# Side-chain variation in a minibinder against a DUF3304 domain-containing protein

An exposed β-sheet poses a mixed chemical problem: a binder must cover its nonpolar side chains while accommodating charged neighbours that would otherwise be surrounded by water. The target here, a DUF3304 domain-containing protein from Burkholderiaceae, presented such a surface, bordered by loops.

Target sequence: MGGQTRNLPRPSPMIHAKNDFHRTAAWIAFILECCQFPNRGALAAQFENAGIVDVCECGCNSFGLSMATPELAPGIVTSGHGYGLVFEADFRSRVEDGKTGSLEILLFANDSGHLSYVEIDYCGNAFPVPEQMDLDSMPYHVFESSRLIRT

Starting minibinder, of 72 residues: QFNLSLKLDDDEDDVLIQDDDYYVRLQRFDDPRTGGEFFVLQIADQRDGRRYRYFIAPEAVPSLTVTLPRRR

Modelled complex:
Amino acid sequence: MGGQTRNLPRPSPMIHAKNDFHRTAAWIAFILECCQFPNRGALAAQFENAGIVDVCECGCNSFGLSMATPELAPGIVTSGHGYGLVFEADFRSRVEDGKTGSLEILLFANDSGHLSYVEIDYCGNAFPVPEQMDLDSMPYHVFESSRLIRT
Amino acid sequence: QFNLSLKLDDDEDDVLIQDDDYYVRLQRFDDPRTGGEFFVLQIADQRDGRRYRYFIAPEAVPSLTVTLPRRR
Repeated sequence: MGGQTRNLPRPSPMIHAKNDFHRTAAWIAFILECCQFPNRGALAAQFENAGIVDVCECGCNSFGLSMATPELAPGIVTSGHGYGLVFEADFRSRVEDGKTGSLEILLFANDSGHLSYVEIDYCGNAFPVPEQMDLDSMPYHVFESSRLIRT
Repeated sequence: QFNLSLKLDDDEDDVLIQDDDYYVRLQRFDDPRTGGEFFVLQIADQRDGRRYRYFIAPEAVPSLTVTLPRRR
């Protein structure tokens, strides 16, 4: 058991932003504009053909998607591989006094190959997502699953 | 089971090793309150989507290994 350690800081409580579809819409716009997802049109179709569900009750900015018309939006990964992380983009976040943080956007697909959850983390989920941030428009790191449909 | 050695170069913010079964990432973050650094190890089982997150002491980072079950 080499080198593994467990030291989970407790996140600070956040004020819960119930029913904040404006914030979710702003995240969708940012994701489409800035994440550099390989097939932006396919990703946009996921958001256009899904209802937003499961807005996080813990005060985080994460949200789920439920596809109302899956036949109108092809999957973003091949089906039959279960639920999983398929894409991540990480952005520098500037805060006061020149200090920087990291905002991580994680995209999950379900077994049918459709986008089913968007997770938004700050600094590896060590801290709550700030209400106000100055984010770079280019990610400093991108992860792309080999299962992404690129065409 | 098999072992993964994670080497994070001084000028890099993460190292990622993945295959069909696992996503393993060690990341360096700046603490937005103090400016200090801290390290997070994320392990995801790609088949069921379960994710585990661990904070890694800086002195453990140079020798970090992860042991994972072998699927085949």

Every structure and every effect on binding described here came from computation rather than experiment. Each mutant of the binder was compared with the parent sequence, meaning the best design up to that point, and its changes were carried forward only where stated.

## D31M+R53L

Binder Asp31 rested against target Phe127, while Arg53 formed salt bridges with target Glu119 and Asp121, hydrogen-bonded to the Gly124 backbone and touched Asn125. Changing them to methionine and leucine was predicted to destabilize the complex severely. No reliable binding geometry emerged. Leucine may have suited the acidic pair poorly, but neither change was tested alone.

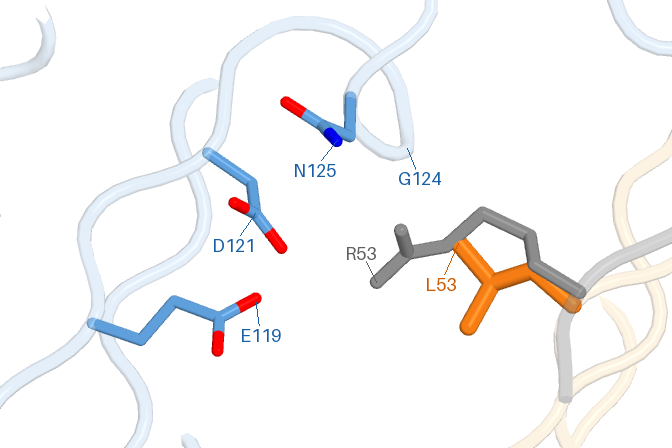
R53L laid onto the parent pose, with the old side chain in gray, the new one in orange and target Glu119, Asp121, Gly124 and Asn125 in blue. The close-ups each come from a single predicted structure, whose polar contacts are dashed; only those that persist from model to model count as bonds in the text.

## P32S+A57L

In the binder's loops, Pro32 lay against target Tyr122, Cys123 and Phe127, whereas Ala57 had no consistent partner. With serine and leucine in their places, the mutant was predicted to bind worse. Its placement was uncertain; losing proline may have loosened the loop, although Leu57 could also have been responsible.

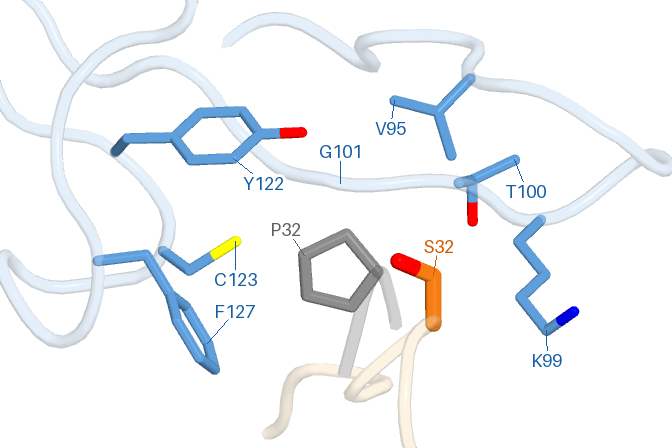
P32S laid onto the parent pose, near target Tyr122, Cys123 and Phe127.

## F38Y+R47P

Binder Phe38, on strand 4, contacted target Ala126 and Phe127, and loop residue Arg47 grazed target His81, Gly82 and Tyr83. Introducing tyrosine and proline left predicted binding about the same. Tyr38 kept the packing and added a hydrogen bond to the target Cys123 backbone, but the binder shifted, and gains and losses elsewhere may have cancelled.

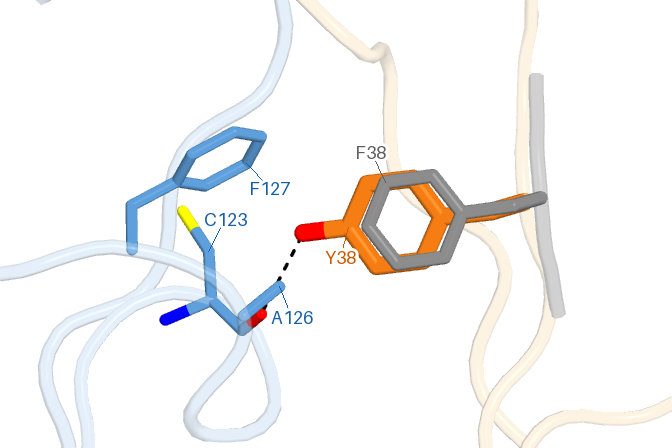
F38Y beside target Cys123, Ala126 and Phe127, with the parent laid onto the new pose.

## R51Y

On binder strand 5, Arg51 lay against target Phe108 and paired with Glu119. Tyrosine here was predicted to boost binding greatly, and this mutant became the parent sequence. The ring gave up the salt bridge and covered target Leu85, Leu106 and Phe108, a nonpolar patch that probably suited it better than a charged group. Elsewhere, binder Tyr23 and Gln42 gained hydrogen bonds to target His141 and Glu88, respectively.

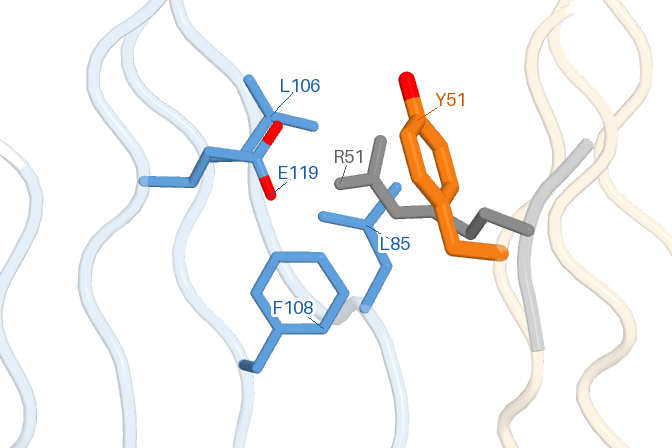
R51Y among target Leu85, Leu106, Phe108 and Glu119.

## R25S

Arg25, on binder strand 3, formed salt bridges with target Glu88 and Asp90 and leaned on His141. Shortening it to serine was predicted to diminish binding sharply. Ser25 made no lasting contact, and a new hydrogen bond from binder Gln27 to target Asp90 apparently could not replace the charge pairing.

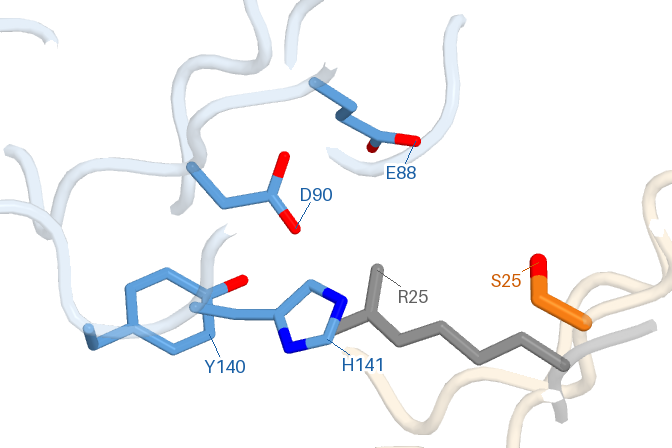
R25S with target Glu88, Asp90, Tyr140 and His141.

## Q18Y

Binder Gln18, on strand 2, touched target Phe143. A tyrosine made little difference to predicted binding. It met the same phenylalanine, and any benefit from its ring may have been offset by the loss of hydrogen bonds from binder Tyr23 and Gln42.

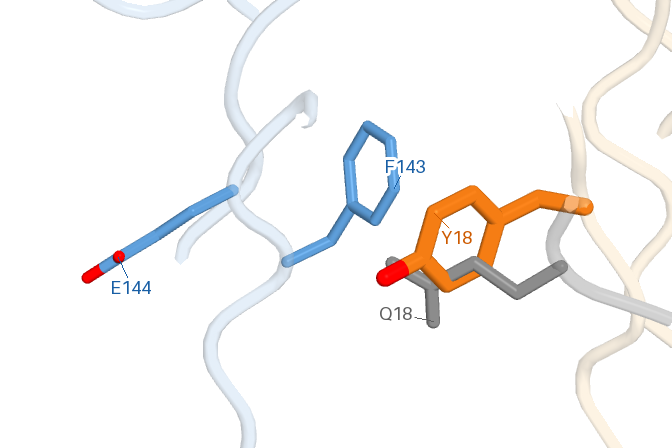
Q18Y beside target Phe143 and Glu144.

## Y51I

Binder Tyr51 spanned target Leu85, Leu106 and Phe108. The isoleucine mutant was predicted to bind worse. Ile51 retained Leu85 and Phe108 but missed Leu106, suggesting that the patch rewarded reach as well as hydrophobicity.

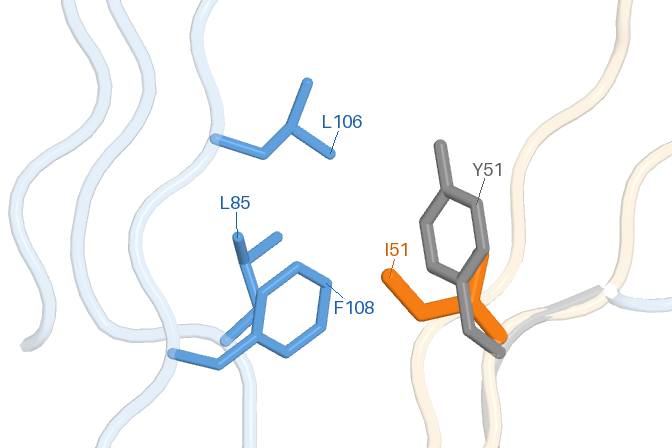
Y51I at target Leu85, Leu106 and Phe108, with the parent laid onto the new pose.

## D13F+R25Q

Binder loop residue Asp13 had no steady partner in this parent sequence, while Arg25 paired with target Glu88 and Asp90. Substituting phenylalanine and glutamine was predicted to destabilize the complex markedly. Phe13 settled against target Tyr140 and His141, and Gln25 hydrogen-bonded to His141. As with R25S, the missing salt bridges were the likely cost.

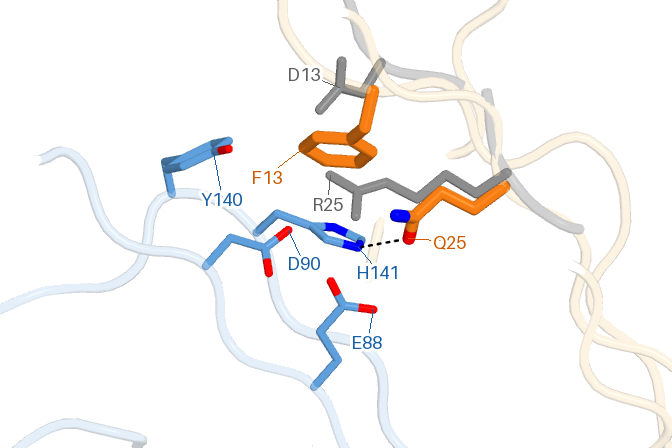
D13F+R25Q with target Glu88, Asp90, Tyr140 and His141.

## F29W

Phe29, on binder strand 3, nestled among target Ser102, Glu104, Cys123 and Gly124. Enlarging it to tryptophan was predicted to diminish binding greatly. The mutant could not be placed with confidence, perhaps because the indole was too bulky for that space.

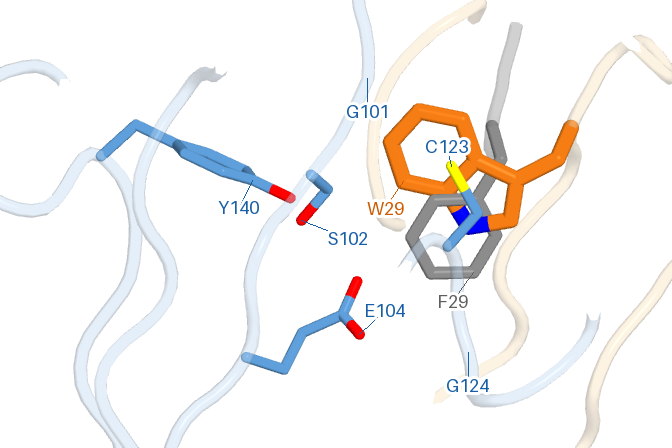
F29W near target Ser102, Glu104, Cys123 and Gly124.

## E12D+A44S

Binder Glu12, in a loop, made no persistent contact, and Ala44, on strand 4, touched target Leu85. Aspartate and serine at these positions were predicted to destabilize the complex. Ser44 only brushed Leu85, which also lost contact with binder Tyr51. A hydroxyl may have been unwelcome beside this nonpolar patch, though its effect was not isolated.

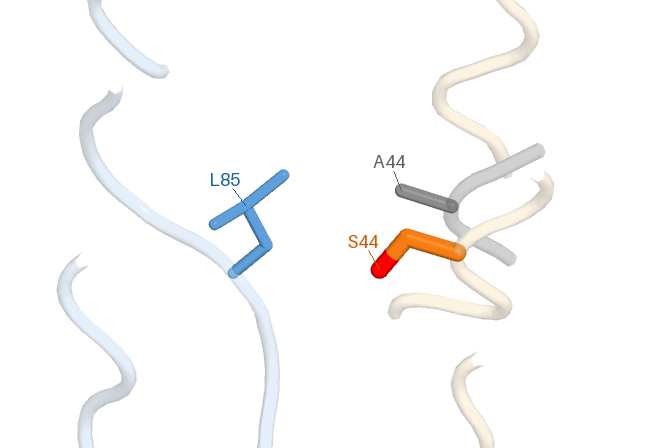
A44S beside target Leu85.

## R53H

Binder Arg53, on strand 5, engaged target Glu119 and Asp121 along with Gly124 and Asn125. With histidine, predicted binding was essentially unchanged. His53 made only marginal contact with these residues, so the contacts did not explain the tolerance. The result cautioned against blaming lost salt bridges alone for the outcome of D31M+R53L.

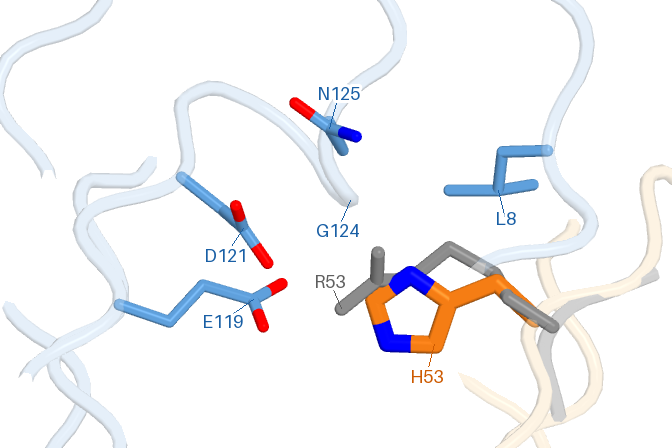
R53H near target Glu119, Asp121, Gly124 and Asn125, with the parent laid onto the new pose.

## F29S

The ring of binder Phe29, bounded by target Ser102, Glu104, Cys123 and Gly124, was exchanged for a small serine side chain. This mutant was predicted to bind far worse. No dependable arrangement was found. Together with F29W, the result suggested a site sensitive to both too little bulk and too much.

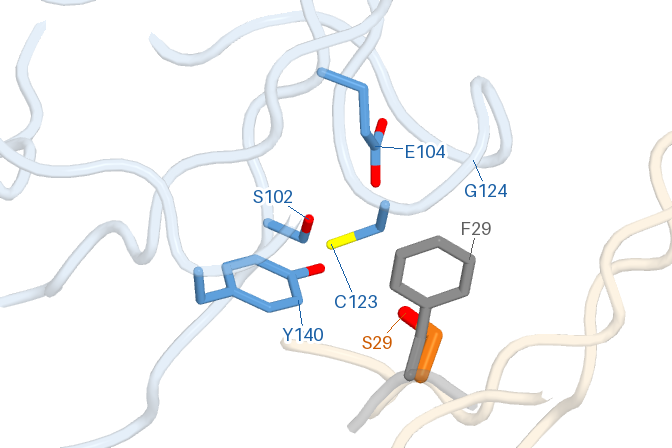
F29S near target Ser102, Glu104, Cys123 and Gly124.

## L16Y

Leu16, on binder strand 2, lacked a consistent target contact in the parent sequence. Tyrosine was predicted to stabilize the complex, and the change was carried forward. Its ring reached target His141, plausibly adding aromatic packing. Farther away, binder Gln46 gained a hydrogen bond to the target Ser146 backbone, and the backbones of binder Arg47 and Gly49 bonded to target His81.

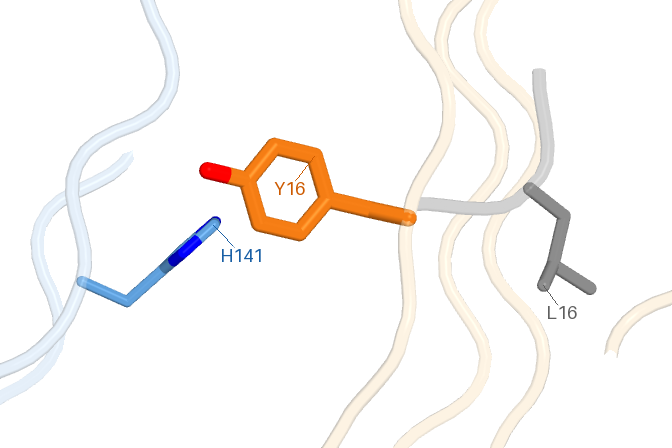
L16Y beside target His141.

## R25I

Binder Arg25 still bridged target Glu88 and Asp90 and touched His141. A change to isoleucine was predicted to diminish binding. Ile25 preserved only the histidine contact. Although binder Tyr23 and Gln27 gained hydrogen bonds to the acids, neutral donors again seemed a poor substitute for a positive charge.

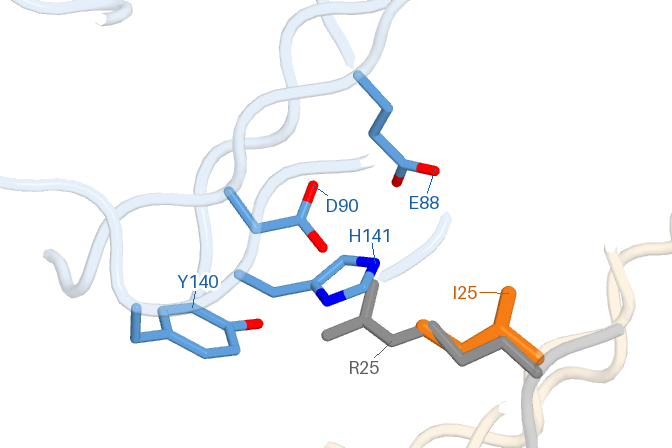
R25I with target Glu88, Asp90, Tyr140 and His141.

## D13E+F29I

Binder Asp13 now paired with target Arg92, while Phe29 occupied its site between target Ser102, Glu104, Cys123 and Gly124. The mutant bearing glutamate and isoleucine was predicted to bind worse. Glu13 maintained the salt bridge, whereas Ile29 touched only Cys123, making lost ring packing the likelier cause.

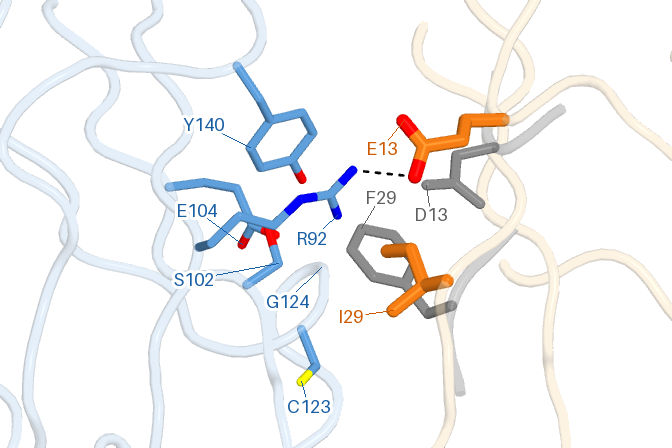
D13E+F29I with target Arg92, Ser102, Glu104, Cys123 and Gly124.

## Y23E+R33I

Binder Tyr23, on strand 3, hydrogen-bonded to target His141 and lay against Phe143; loop residue Arg33 rested on target Phe127. Replacing them with glutamate and isoleucine was predicted to destabilize the complex strongly. The binder shifted, with Glu23 keeping both partners and Ile33 scarcely reaching Phe127. Added negative charge near target Glu88 and weaker loop packing could each have contributed.

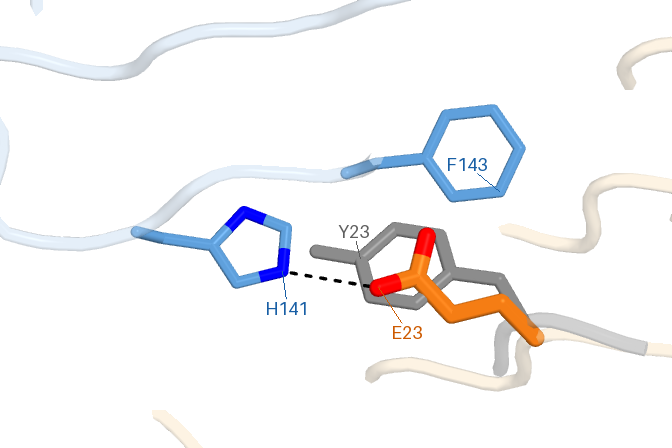
Y23E at target His141 and Phe143, with the parent laid onto the new pose.

## A44R

Binder Ala44 only grazed target Leu85 in this parent sequence. With arginine there, the mutant was predicted to bind much worse. Arg44 contacted Leu85 and formed a salt bridge with target Glu88, but binder Gln27, Gln42 and Gln46 lost contacts with target Tyr140, Glu88 and Phe143, respectively. The long side chain probably crowded its neighbours.

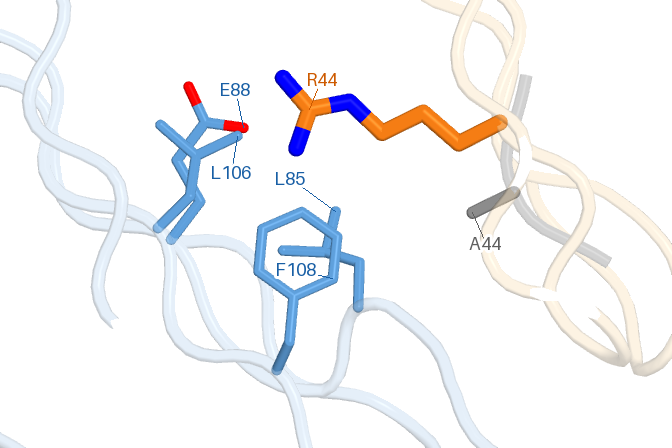
A44R among target Leu85, Glu88, Leu106 and Phe108.

## R47V+R53K

Binder Arg47 bonded through its backbone to target His81 and lay near target Arg147, while binder Arg53 paired with target Glu119 and Asp121. Valine and lysine together were predicted to boost binding, and both entered the parent sequence. Lys53 kept the salt bridges, Val47 merely skimmed His81, and binder Tyr23 and Ala44 regained packing against target Leu85. Relief of repulsion from Arg147 was a plausible reason, but neither change could be credited separately.

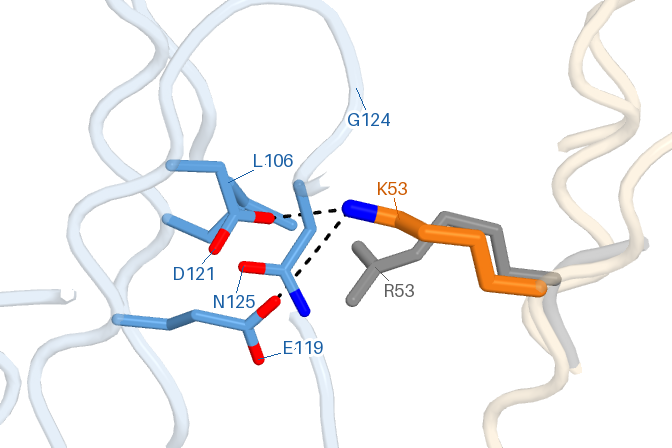
R53K with target Leu106, Glu119, Asp121, Gly124 and Asn125.

## D20I+Q46S

In the binder's loops, Asp20 hydrogen-bonded to target Ser146, and Gln46 to target Ser145 and the Leu85 backbone; both also bonded through their backbones to target Arg147. Isoleucine and serine in their places were predicted to diminish binding. The new residues made only glancing contacts, and a new salt bridge from binder Asp21 to Arg147 apparently did not repay the lost hydrogen bonds.

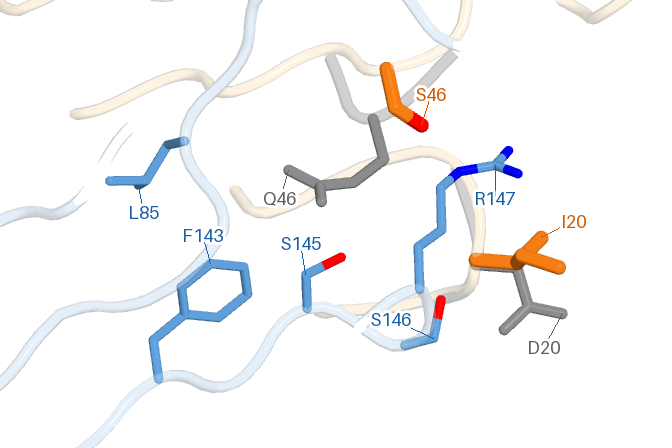
D20I+Q46S with target Leu85, Ser145, Ser146 and Arg147.

## L16Y+R47V+R51Y+R53K

The best design overall combined these changes and was predicted to bind far better than the starting minibinder, with a confidently modelled interface.

Final sequence: QFNLSLKLDDDEDDVYIQDDDYYVRLQRFDDPRTGGEFFVLQIADQVDGRYYKYFIAPEAVPSLTVTLPRRR

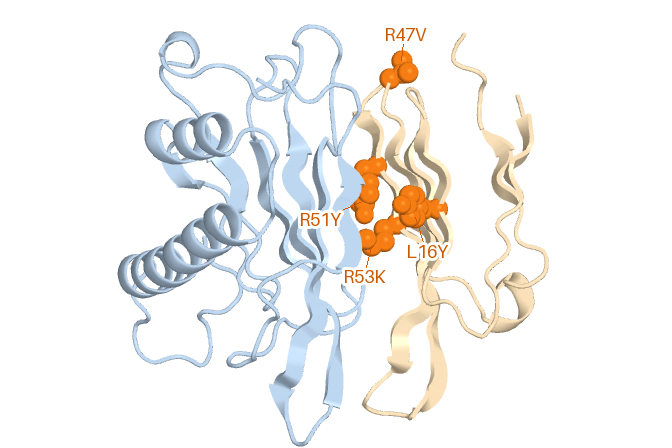
The final complex, with the target in pale blue, the binder in pale orange and side chains that differ from the start as orange spheres.

The predictions favored a binder that matched each part of this mixed surface. Three binder positions stood out: tyrosine at 51 to span target Leu85, Leu106 and Phe108; arginine at 25 to pair with target Glu88 and Asp90; and phenylalanine at 29 to fit beside target Cys123 and Gly124. Tyrosine at 16, against target His141, added support. Position 53 was more permissive, accepting arginine, histidine or lysine opposite target Glu119 and Asp121.

Paired changes gave less certain support for keeping binder Tyr23, the Pro32 and Arg33 loop against target Phe127, and hydrogen-bonding side chains at binder positions 20 and 46, and for an uncharged residue at 47. The predictions disfavored neutralizing position 25, enlarging or shrinking the ring at 29, and placing a bulky or possibly even a small polar residue at 44. A new salt bridge or hydrogen bond offered no predicted benefit where it came at the expense of neighbouring contacts that already fitted.